Interviewer: What is the target?

Designer: It is a bacterial protein with a CoA-binding domain.

Interviewer: And where is the site? The binder is a 68-residue minibinder, and these are the sequences.

Target: MENLVEDFLKQKRFAVAGSFRNESKYAYKILKTLIKKGYEVFPVNPRMSEVEGKACYKTISDIPYSVDVVNIVTPPLITEGILKECLQKGIKRVWLQPGAESEAAIKFCHDNDIKVIYSMCVMLESLKEERHL

Starting design: QIEEYKKRILKRAKEELSEKEFKEFEKALNKSFEYLIKKYGNNFEKIKEKMAEIIEDIADFLGNPPFQ

Predicted complex (target, then binder):
């Protein structure tokens, strides 16, 4: 897991799928932290068009760029649906935040050769490591 | 208390949502209760606290009208 965390955090392009209704939302905090650390970040939520001055995409599939890591901050069944989109887009790295994971989601990632981190907070882990950009 | 709380949520959702929307919401809600029970056991107050936020997120991603 620690080597996997290092692999994920050295990537450059992150999607964050979750709620950005206000700054108290966990996905919002993650988004701001990753932006501050210098990552290129694509927020994903079906009800918003913009967050923190960035275009917000309705689905993973709508992102017109390659994405290295998808951070998922959604309830478990929603997560399972987003993972199918990730597979279709060719995503190889998924980070399931605490509260987003399920046995089915983790199995799906393993069955499809998607590297998966779970039960760890990307925000806390990114603050521990020096940014490499 | 957990099952009674879930029944109240589902009753309200059934009154507010179309049949198709309700089936999707119920599936997502049941999965979220399963997760919270596995994590917090029978700690009803913690489960209730977490579920209040989860319901809003489920509605967001499924495109349901808000349950306020």
């Amino acid at each position: 897991m620690e080597n996997l965390v290092e692999d994920f955090l050295k990537q450059k392009r992150f999607a964050v799928a979750g709620s950005f209704r206000n700054e108290s939302k966990y996905a919002y905090k993650i988004l701001k932290t990753l932006i501050k650390k210098g990552y290129e970040v694509f927020p994903v939520n079906p009800r918003m068009s913009e967050v923190e001055g960035k275009a917000c995409y309705k689905t993973i599939s709508d992102i017109p760029y390659s994405v290295d890591v998808v951070n998922i901050v959604t309830p478990p069944l929603i997560t399972e649906g987003i993972l199918k989109e990730c597979l279709q887009k060719g995503i190889k790295r998924v980070w399931l935040q605490p509260g987003a994971e399920s046995e089915a989601a983790i199995k799906f990632c393993h069955d499809n050769d998607i590297k998966v981190i779970y039960s760890m907070c990307v925000m806390l882990e990114s603050l521990k490591e020096e940014r490499h950009l | 208390q957990i099952e009674e709380y879930k029944k109240r949520i589902l009753k309200r959702a059934k009154e507010e949502l179309s049949e198709k929307e309700f089936k999707e919401f119920e599936k997502a809600l049941n999965k979220s209760f399963e997760y919270l029970i596995k994590k917090y056991g029978n700690n009803f107050e913690k489960i209730k606290e977490k579920m209040a936020e989860i319901i809003e997120d489920i509605a967001d991603f499924l495109g349901n009208p808000p349950f306020q």

Designer: The site combines the target's loops around Gly18, Asn45 and Pro75 with helical residues such as Leu77, Ile78 and Glu103. The binder faces it with its second and third helices. Nothing here comes from a binding experiment: every structure and outcome is a computer prediction.

Interviewer: What happens with Ser32→Val and Leu62→Ala in the binder?

Designer: Predicted affinity falls sharply, and no reliable binding pose emerges. Ser32, in the second helix, grazes target Pro75 and Pro76, while Leu62, in the third, rests on target Ile78. Valine may crowd the prolines and alanine may lose hydrophobic contact, but their effects can't be separated. The starting sequence remains the working design.

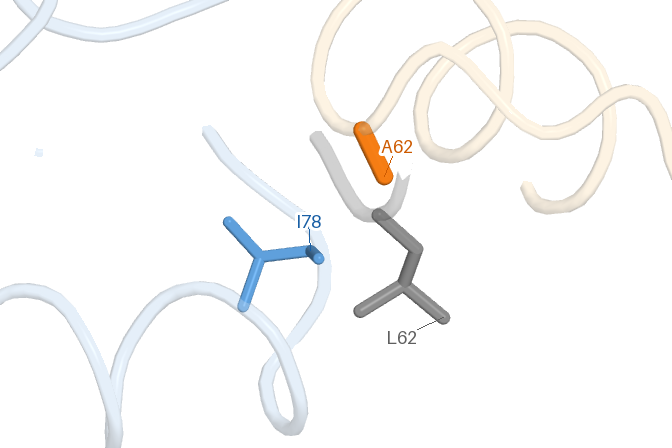
Leu62→Ala beside target Ile78, with the old side chain gray, the new one orange and target residues blue. The close-ups each come from a single predicted structure, whose polar contacts are dashed; the discussion ignores those that don't recur across predictions.

Interviewer: How about Ala28→Leu with Leu62→Arg?

Designer: That pair is expected to hurt, so it is dropped. Leu28, in the second helix, meets target Leu77 as alanine does, and Arg62 still lies against target Ile78. Elsewhere, binder Lys31 and Tyr35 lose target Pro76, suggesting that the extra bulk disturbs how the helix sits.

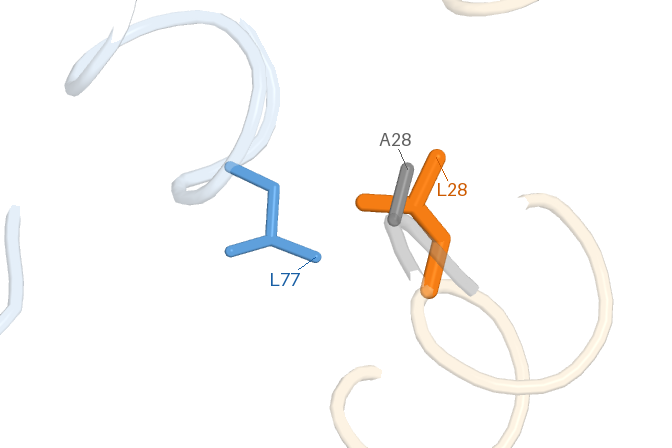
Ala28→Leu next to target Leu77.

Interviewer: And Ser32→Asp alone?

Designer: The calculation strongly disfavors it and cannot place the binder with confidence. Aspartate would bring a charge beside the target's nonpolar Pro75 and Pro76. The valine design also loses its pose, so limited room may matter as well.

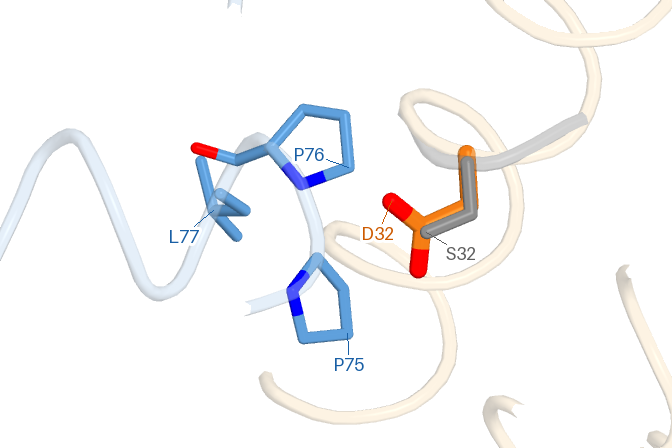
Ser32→Asp, laid onto the earlier design's pose, near target Pro75, Pro76 and Leu77.

Interviewer: What does Gly63→Leu do, in the loop after the third helix?

Designer: Predicted affinity falls. Glycine brushes target Arg47, whereas leucine finds no lasting partner. Glycine permits backbone angles that other residues resist, and this loop may need them. Gly63 stays.

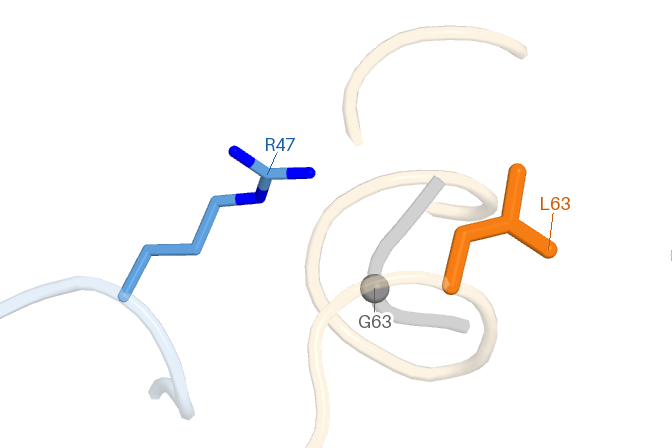
Gly63→Leu near target Arg47.

Interviewer: What about Phe61→Trp, in the third helix?

Designer: This one is expected to help, and it becomes the working design. Phenylalanine sits in a pocket lined by target Gly18, Asn45, Pro46, Thr74, Ile78 and Ile82. Tryptophan keeps those neighbors and also reaches target Ala17 and Val44, so its larger ring probably fills the space better. Next door, binder Asp60 gives up its salt bridge to target Arg47 and gains a hydrogen bond to target Ser19.

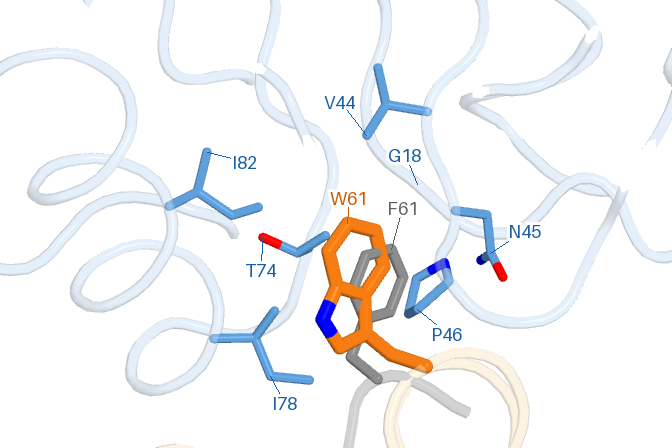
Phe61→Trp among target Gly18, Val44, Asn45, Pro46, Thr74, Ile78 and Ile82.

Interviewer: How do Lys27→Tyr and Gly63→Ala fare?

Designer: Together they are expected to hurt considerably, and neither is kept. Tyr27, in the second helix, leans on target Leu77, which lysine only skims in the working design. But binder Lys31 loses both Leu77 and its salt bridge to target Glu80. Ala63 grazes target Arg47 much as glycine does, though it may strain the loop.

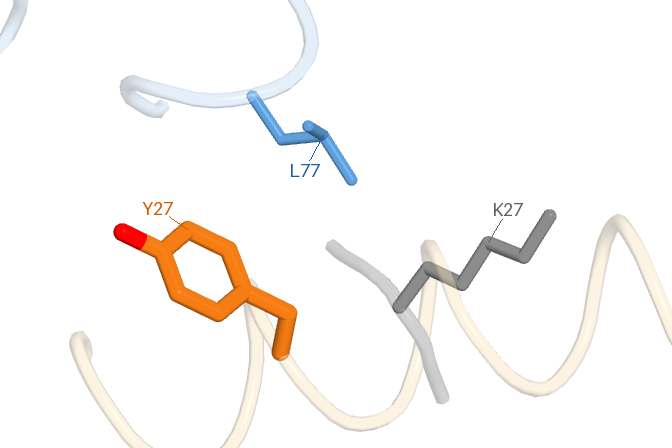
Lys27→Tyr beside target Leu77.

Interviewer: Take Tyr35→Val, Glu56→Gln and Gln68→Asn together.

Designer: Predicted affinity rises, and all three enter the working design. Val35, in the second helix, keeps target Pro76 but gives up tyrosine's hydrogen bonds to target Gly99 and Glu101. Gln56, in the third, stays against target Arg21 and replaces a salt bridge to target Lys25 with a hydrogen bond. Position 68, at the binder's tail, has no stable contact either way. These contacts don't explain the gain, and no one substitution can take the credit.

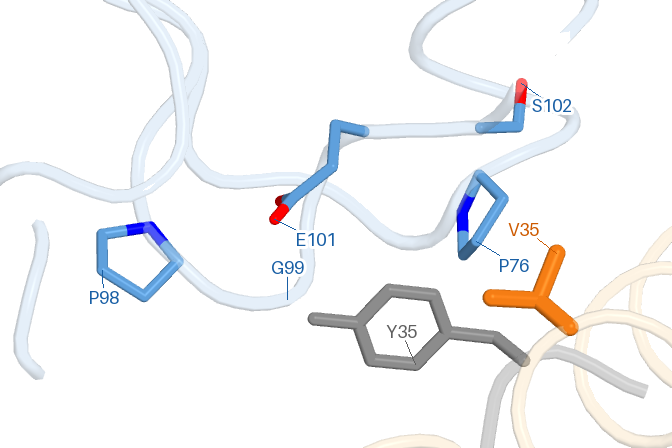
Tyr35→Val near target Pro76, Pro98, Gly99, Glu101 and Ser102.

Interviewer: What comes of Lys38→Trp, Asp57→Leu and Gly63→Gln?

Designer: The set is heavily disfavored by the calculation and is discarded. Trp38, in the second helix, touches target Met120 and hydrogen-bonds to target Glu103, but loses lysine's salt bridge there. Leu57, in the third, retains target Pro75 but cannot pair with target Lys25 as aspartate does. Gln63 settles against target Arg47. The lost charge pairs and the lost glycine may outweigh the added packing.

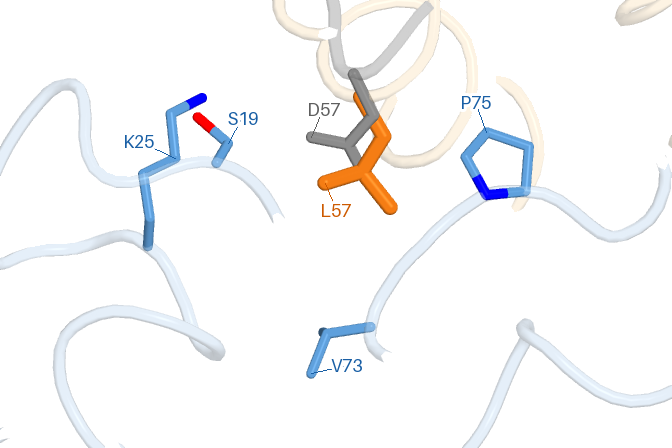
Asp57→Leu with target Ser19, Lys25, Val73 and Pro75.

Interviewer: Suppose Val35→Tyr is combined with Gly63→Leu.

Designer: Predicted affinity falls a long way, so Val35 and Gly63 remain. Tyrosine again reaches beyond target Pro76 to Gly99 and Glu101, and the Leu63 backbone hydrogen-bonds to target Arg47, while binder Asp60 loses its packing against target Arg21. Leu63 is already disfavored alone, so tyrosine can't be singled out.

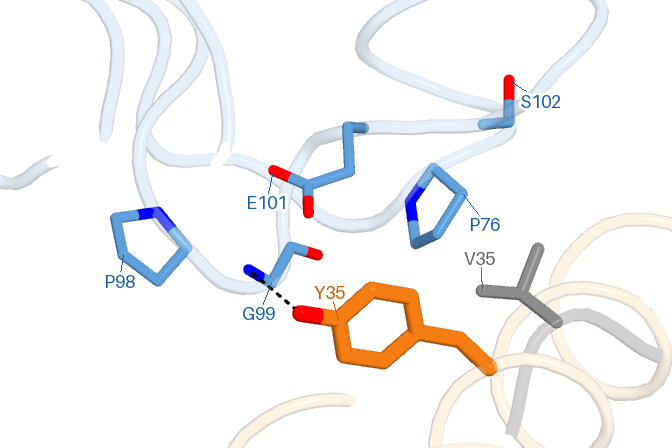
Val35→Tyr near target Pro76, Pro98, Gly99, Glu101 and Ser102.

Interviewer: What about Asp57→Glu, Asp60→Tyr and Trp61→Phe, all in the third helix?

Designer: They are expected to hurt badly, leaving no dependable pose, and are set aside. Glu57 lengthens the side chain that pairs with target Lys25. Tyr60 removes the carboxylate that holds target Ser19 and Arg21, and Phe61 restores the smaller pocket ring. The starting design docks with phenylalanine, so that change alone probably doesn't explain the lost pose.

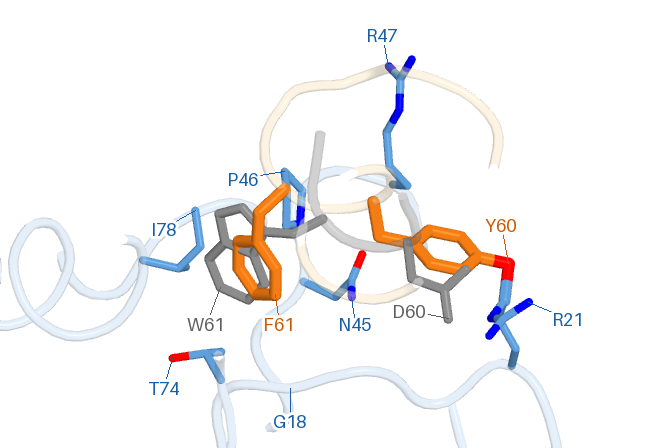
Trp61→Phe and Asp60→Tyr with target Gly18, Arg21, Asn45, Pro46, Arg47, Thr74 and Ile78.

Interviewer: And Lys31→Leu, Val35→Asp and Lys38→Arg, along the second helix?

Designer: The calculation strongly disfavors these, with no convincing complex, and none is retained. Lys31 lies across target Pro76 and Leu77 and pairs with target Glu80, a salt bridge leucine cannot make. Asp35 would put a charge against Pro76 in place of valine's nonpolar contact. Arg38 could still pair with target Glu103, so it seems the mildest change.

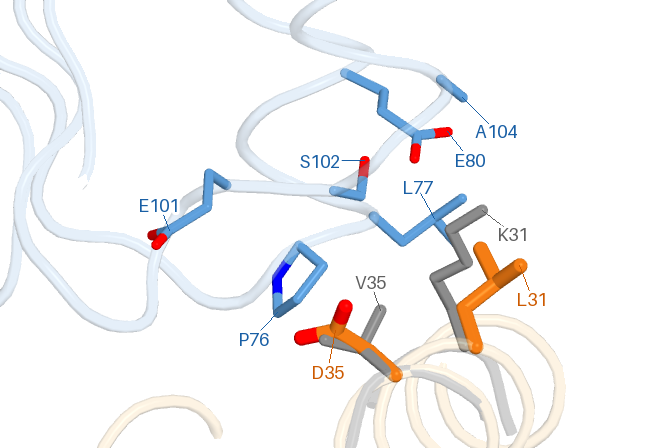
Lys31→Leu and Val35→Asp, laid onto the earlier design's pose, with target Pro76, Leu77, Glu80, Glu101, Ser102 and Ala104.

Interviewer: How does a design with Lys27→Val and Lys38→Gln compare?

Designer: Its predicted affinity falls, leaving the working design unchanged. Val27 makes fuller contact with target Leu77 than lysine does. Gln38 hydrogen-bonds to target Glu103 but loses lysine's packing and salt bridge. A neutral amide may be a poorer partner for that acid, though Val27 could contribute too.

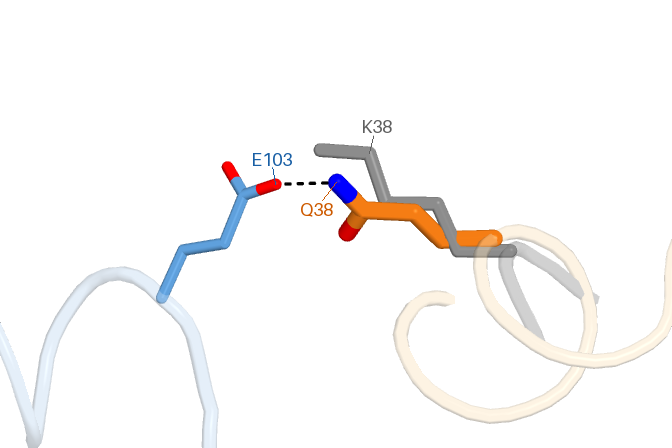
Lys38→Gln opposite target Glu103.

Interviewer: What do Glu16→Lys and Glu53→Asp do?

Designer: The calculation favors them, and both join the working design. In the third helix, Glu53 only skirts target Lys25, whereas Asp53 forms a salt bridge with it. The shorter side chain may hold its charge in a better place. Position 16, in the first helix, has no persistent target contact before or after, but its charge reversal could still matter indirectly.

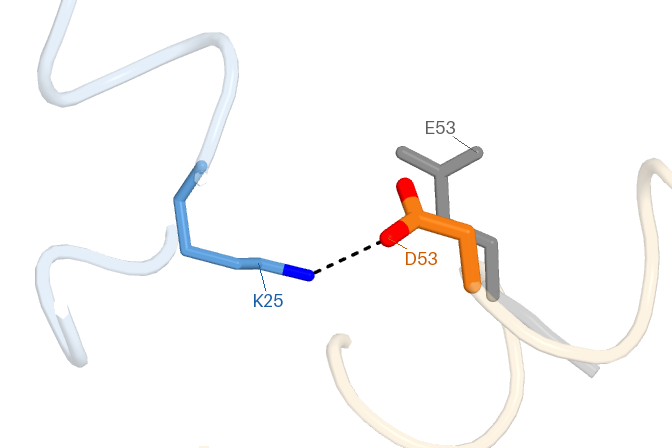
Glu53→Asp beside target Lys25.

Interviewer: Consider Ile58→Ala, Asp60→Glu and Leu62→Tyr.

Designer: Predicted affinity falls steeply, the pose becomes uncertain, and the design is dropped. Ala58 strips away most of the third-helix side chain that covers target Pro75. Glu60 keeps the charge but may overshoot target Ser19 and Arg21. Tyr62 adds a large ring where leucine now just brushes target Arg47. Any of them could be responsible.

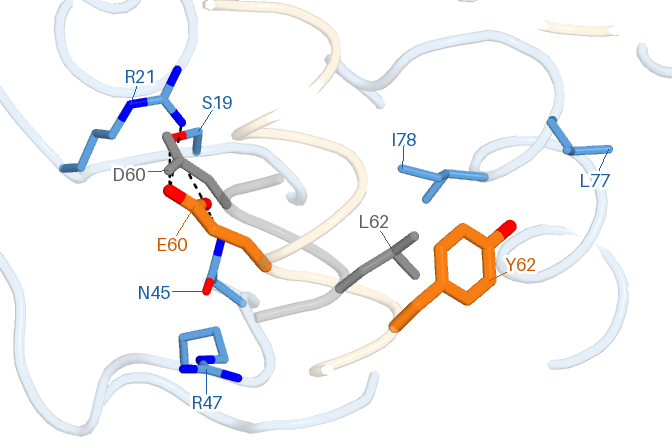
Asp60→Glu and Leu62→Tyr with target Ser19, Arg21, Asn45, Arg47, Leu77 and Ile78.

Interviewer: What follows from Gln56→Leu, Asp60→Leu and Leu62→Glu?

Designer: These are expected to hurt a great deal and are not carried forward. Leu56 loses target Arg21 and Lys25. Leu60 still touches Arg21, but without the salt bridge or the hydrogen bond to target Ser19, and Glu62 finds no regular partner. The binder also shifts. Leucines seem a poor match for this polar, positively charged patch.

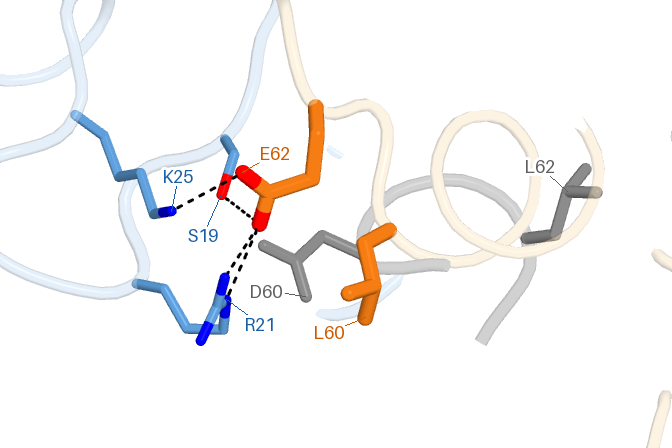
Asp60→Leu and Leu62→Glu with target Ser19, Arg21 and Lys25.

Interviewer: And Ser32→Ile, Trp61→Tyr and Gly63→Glu?

Designer: That combination is strongly disfavored, yields no trustworthy pose and is abandoned. Ile32 adds bulk beside target Pro75 and Pro76. Tyr61 would bring a smaller ring and a hydroxyl into tryptophan's largely nonpolar pocket, and Glu63 replaces the flexible glycine near target Arg47. Each is a plausible cause.

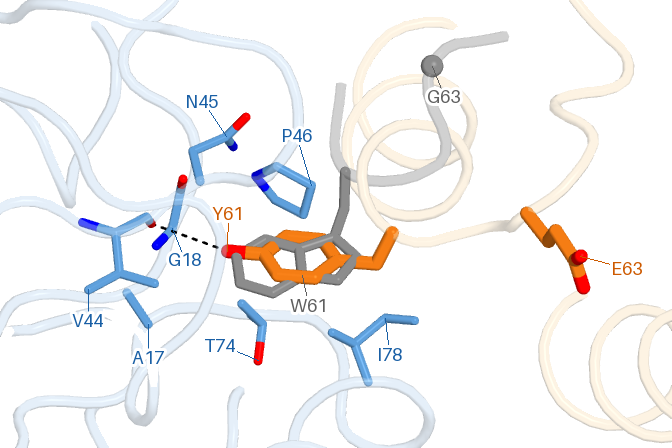
Trp61→Tyr and Gly63→Glu with target Ala17, Gly18, Val44, Asn45, Pro46, Thr74 and Ile78.

Interviewer: What about Asp53→Glu with Leu62→Phe?

Designer: Predicted affinity falls markedly, so neither is adopted. Glu53 keeps the salt bridge to target Lys25, and Phe62 rests on target Ile78 where leucine only grazes target Arg47. Binder Lys38 loses its packing against target Glu103, but the contacts hardly account for so large a drop.

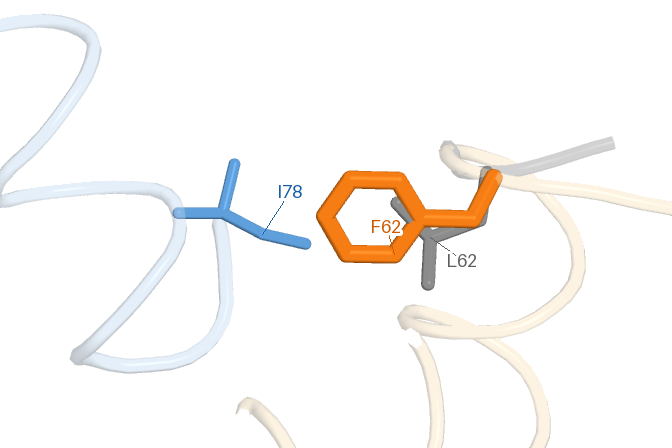
Leu62→Phe beside target Ile78.

Interviewer: Which design comes out best overall?

Designer: The one carrying Glu16→Lys, Tyr35→Val, Glu53→Asp, Glu56→Gln, Phe61→Trp and Gln68→Asn. Its predicted affinity is far above that of the start, and its interface is modelled with confidence.

Final design: QIEEYKKRILKRAKEKLSEKEFKEFEKALNKSFEVLIKKYGNNFEKIKEKMADIIQDIADWLGNPPFN

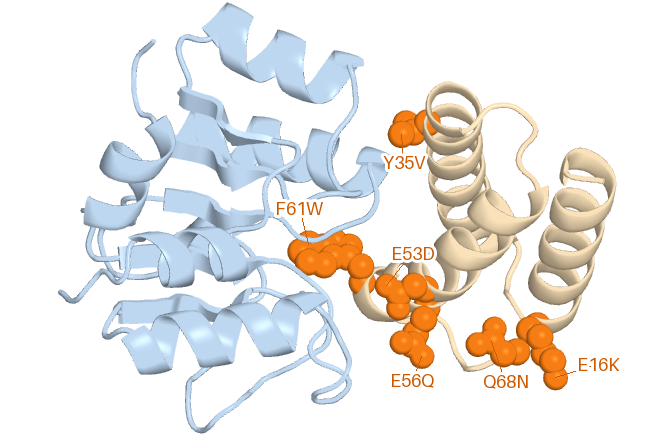
The whole final complex, with the target pale blue, the binder pale orange and side chains that differ from the start as orange spheres.

Interviewer: So what does this target want from a binder?

Designer: The predictions favor tryptophan at binder position 61, filling the pocket that includes target Ala17, Val44, Ile78 and Ile82. That is the only gain traced to a single substitution. Nearby, they favor nonpolar cover for the target's Pro75, Pro76 and Leu77, supplied by binder Ile54, Ile58, Val35 and Ala28.

Around that core, they favor matched charges and hydrogen bonds. Binder Asp53, Gln56 and Asp57 meet target Lys25, and binder Asp60 holds target Ser19 and Arg21. On the other helix, binder Lys31 and Lys38 pair with target Glu80 and Glu103.

The calculation disfavors every design that replaces binder Ser32, Asp60, Leu62 or Gly63, although only Ser32 and Gly63 are also changed alone. It points toward keeping those residues, and away from exchanging salt bridges for hydrophobic bulk or adding larger side chains just to gain contact.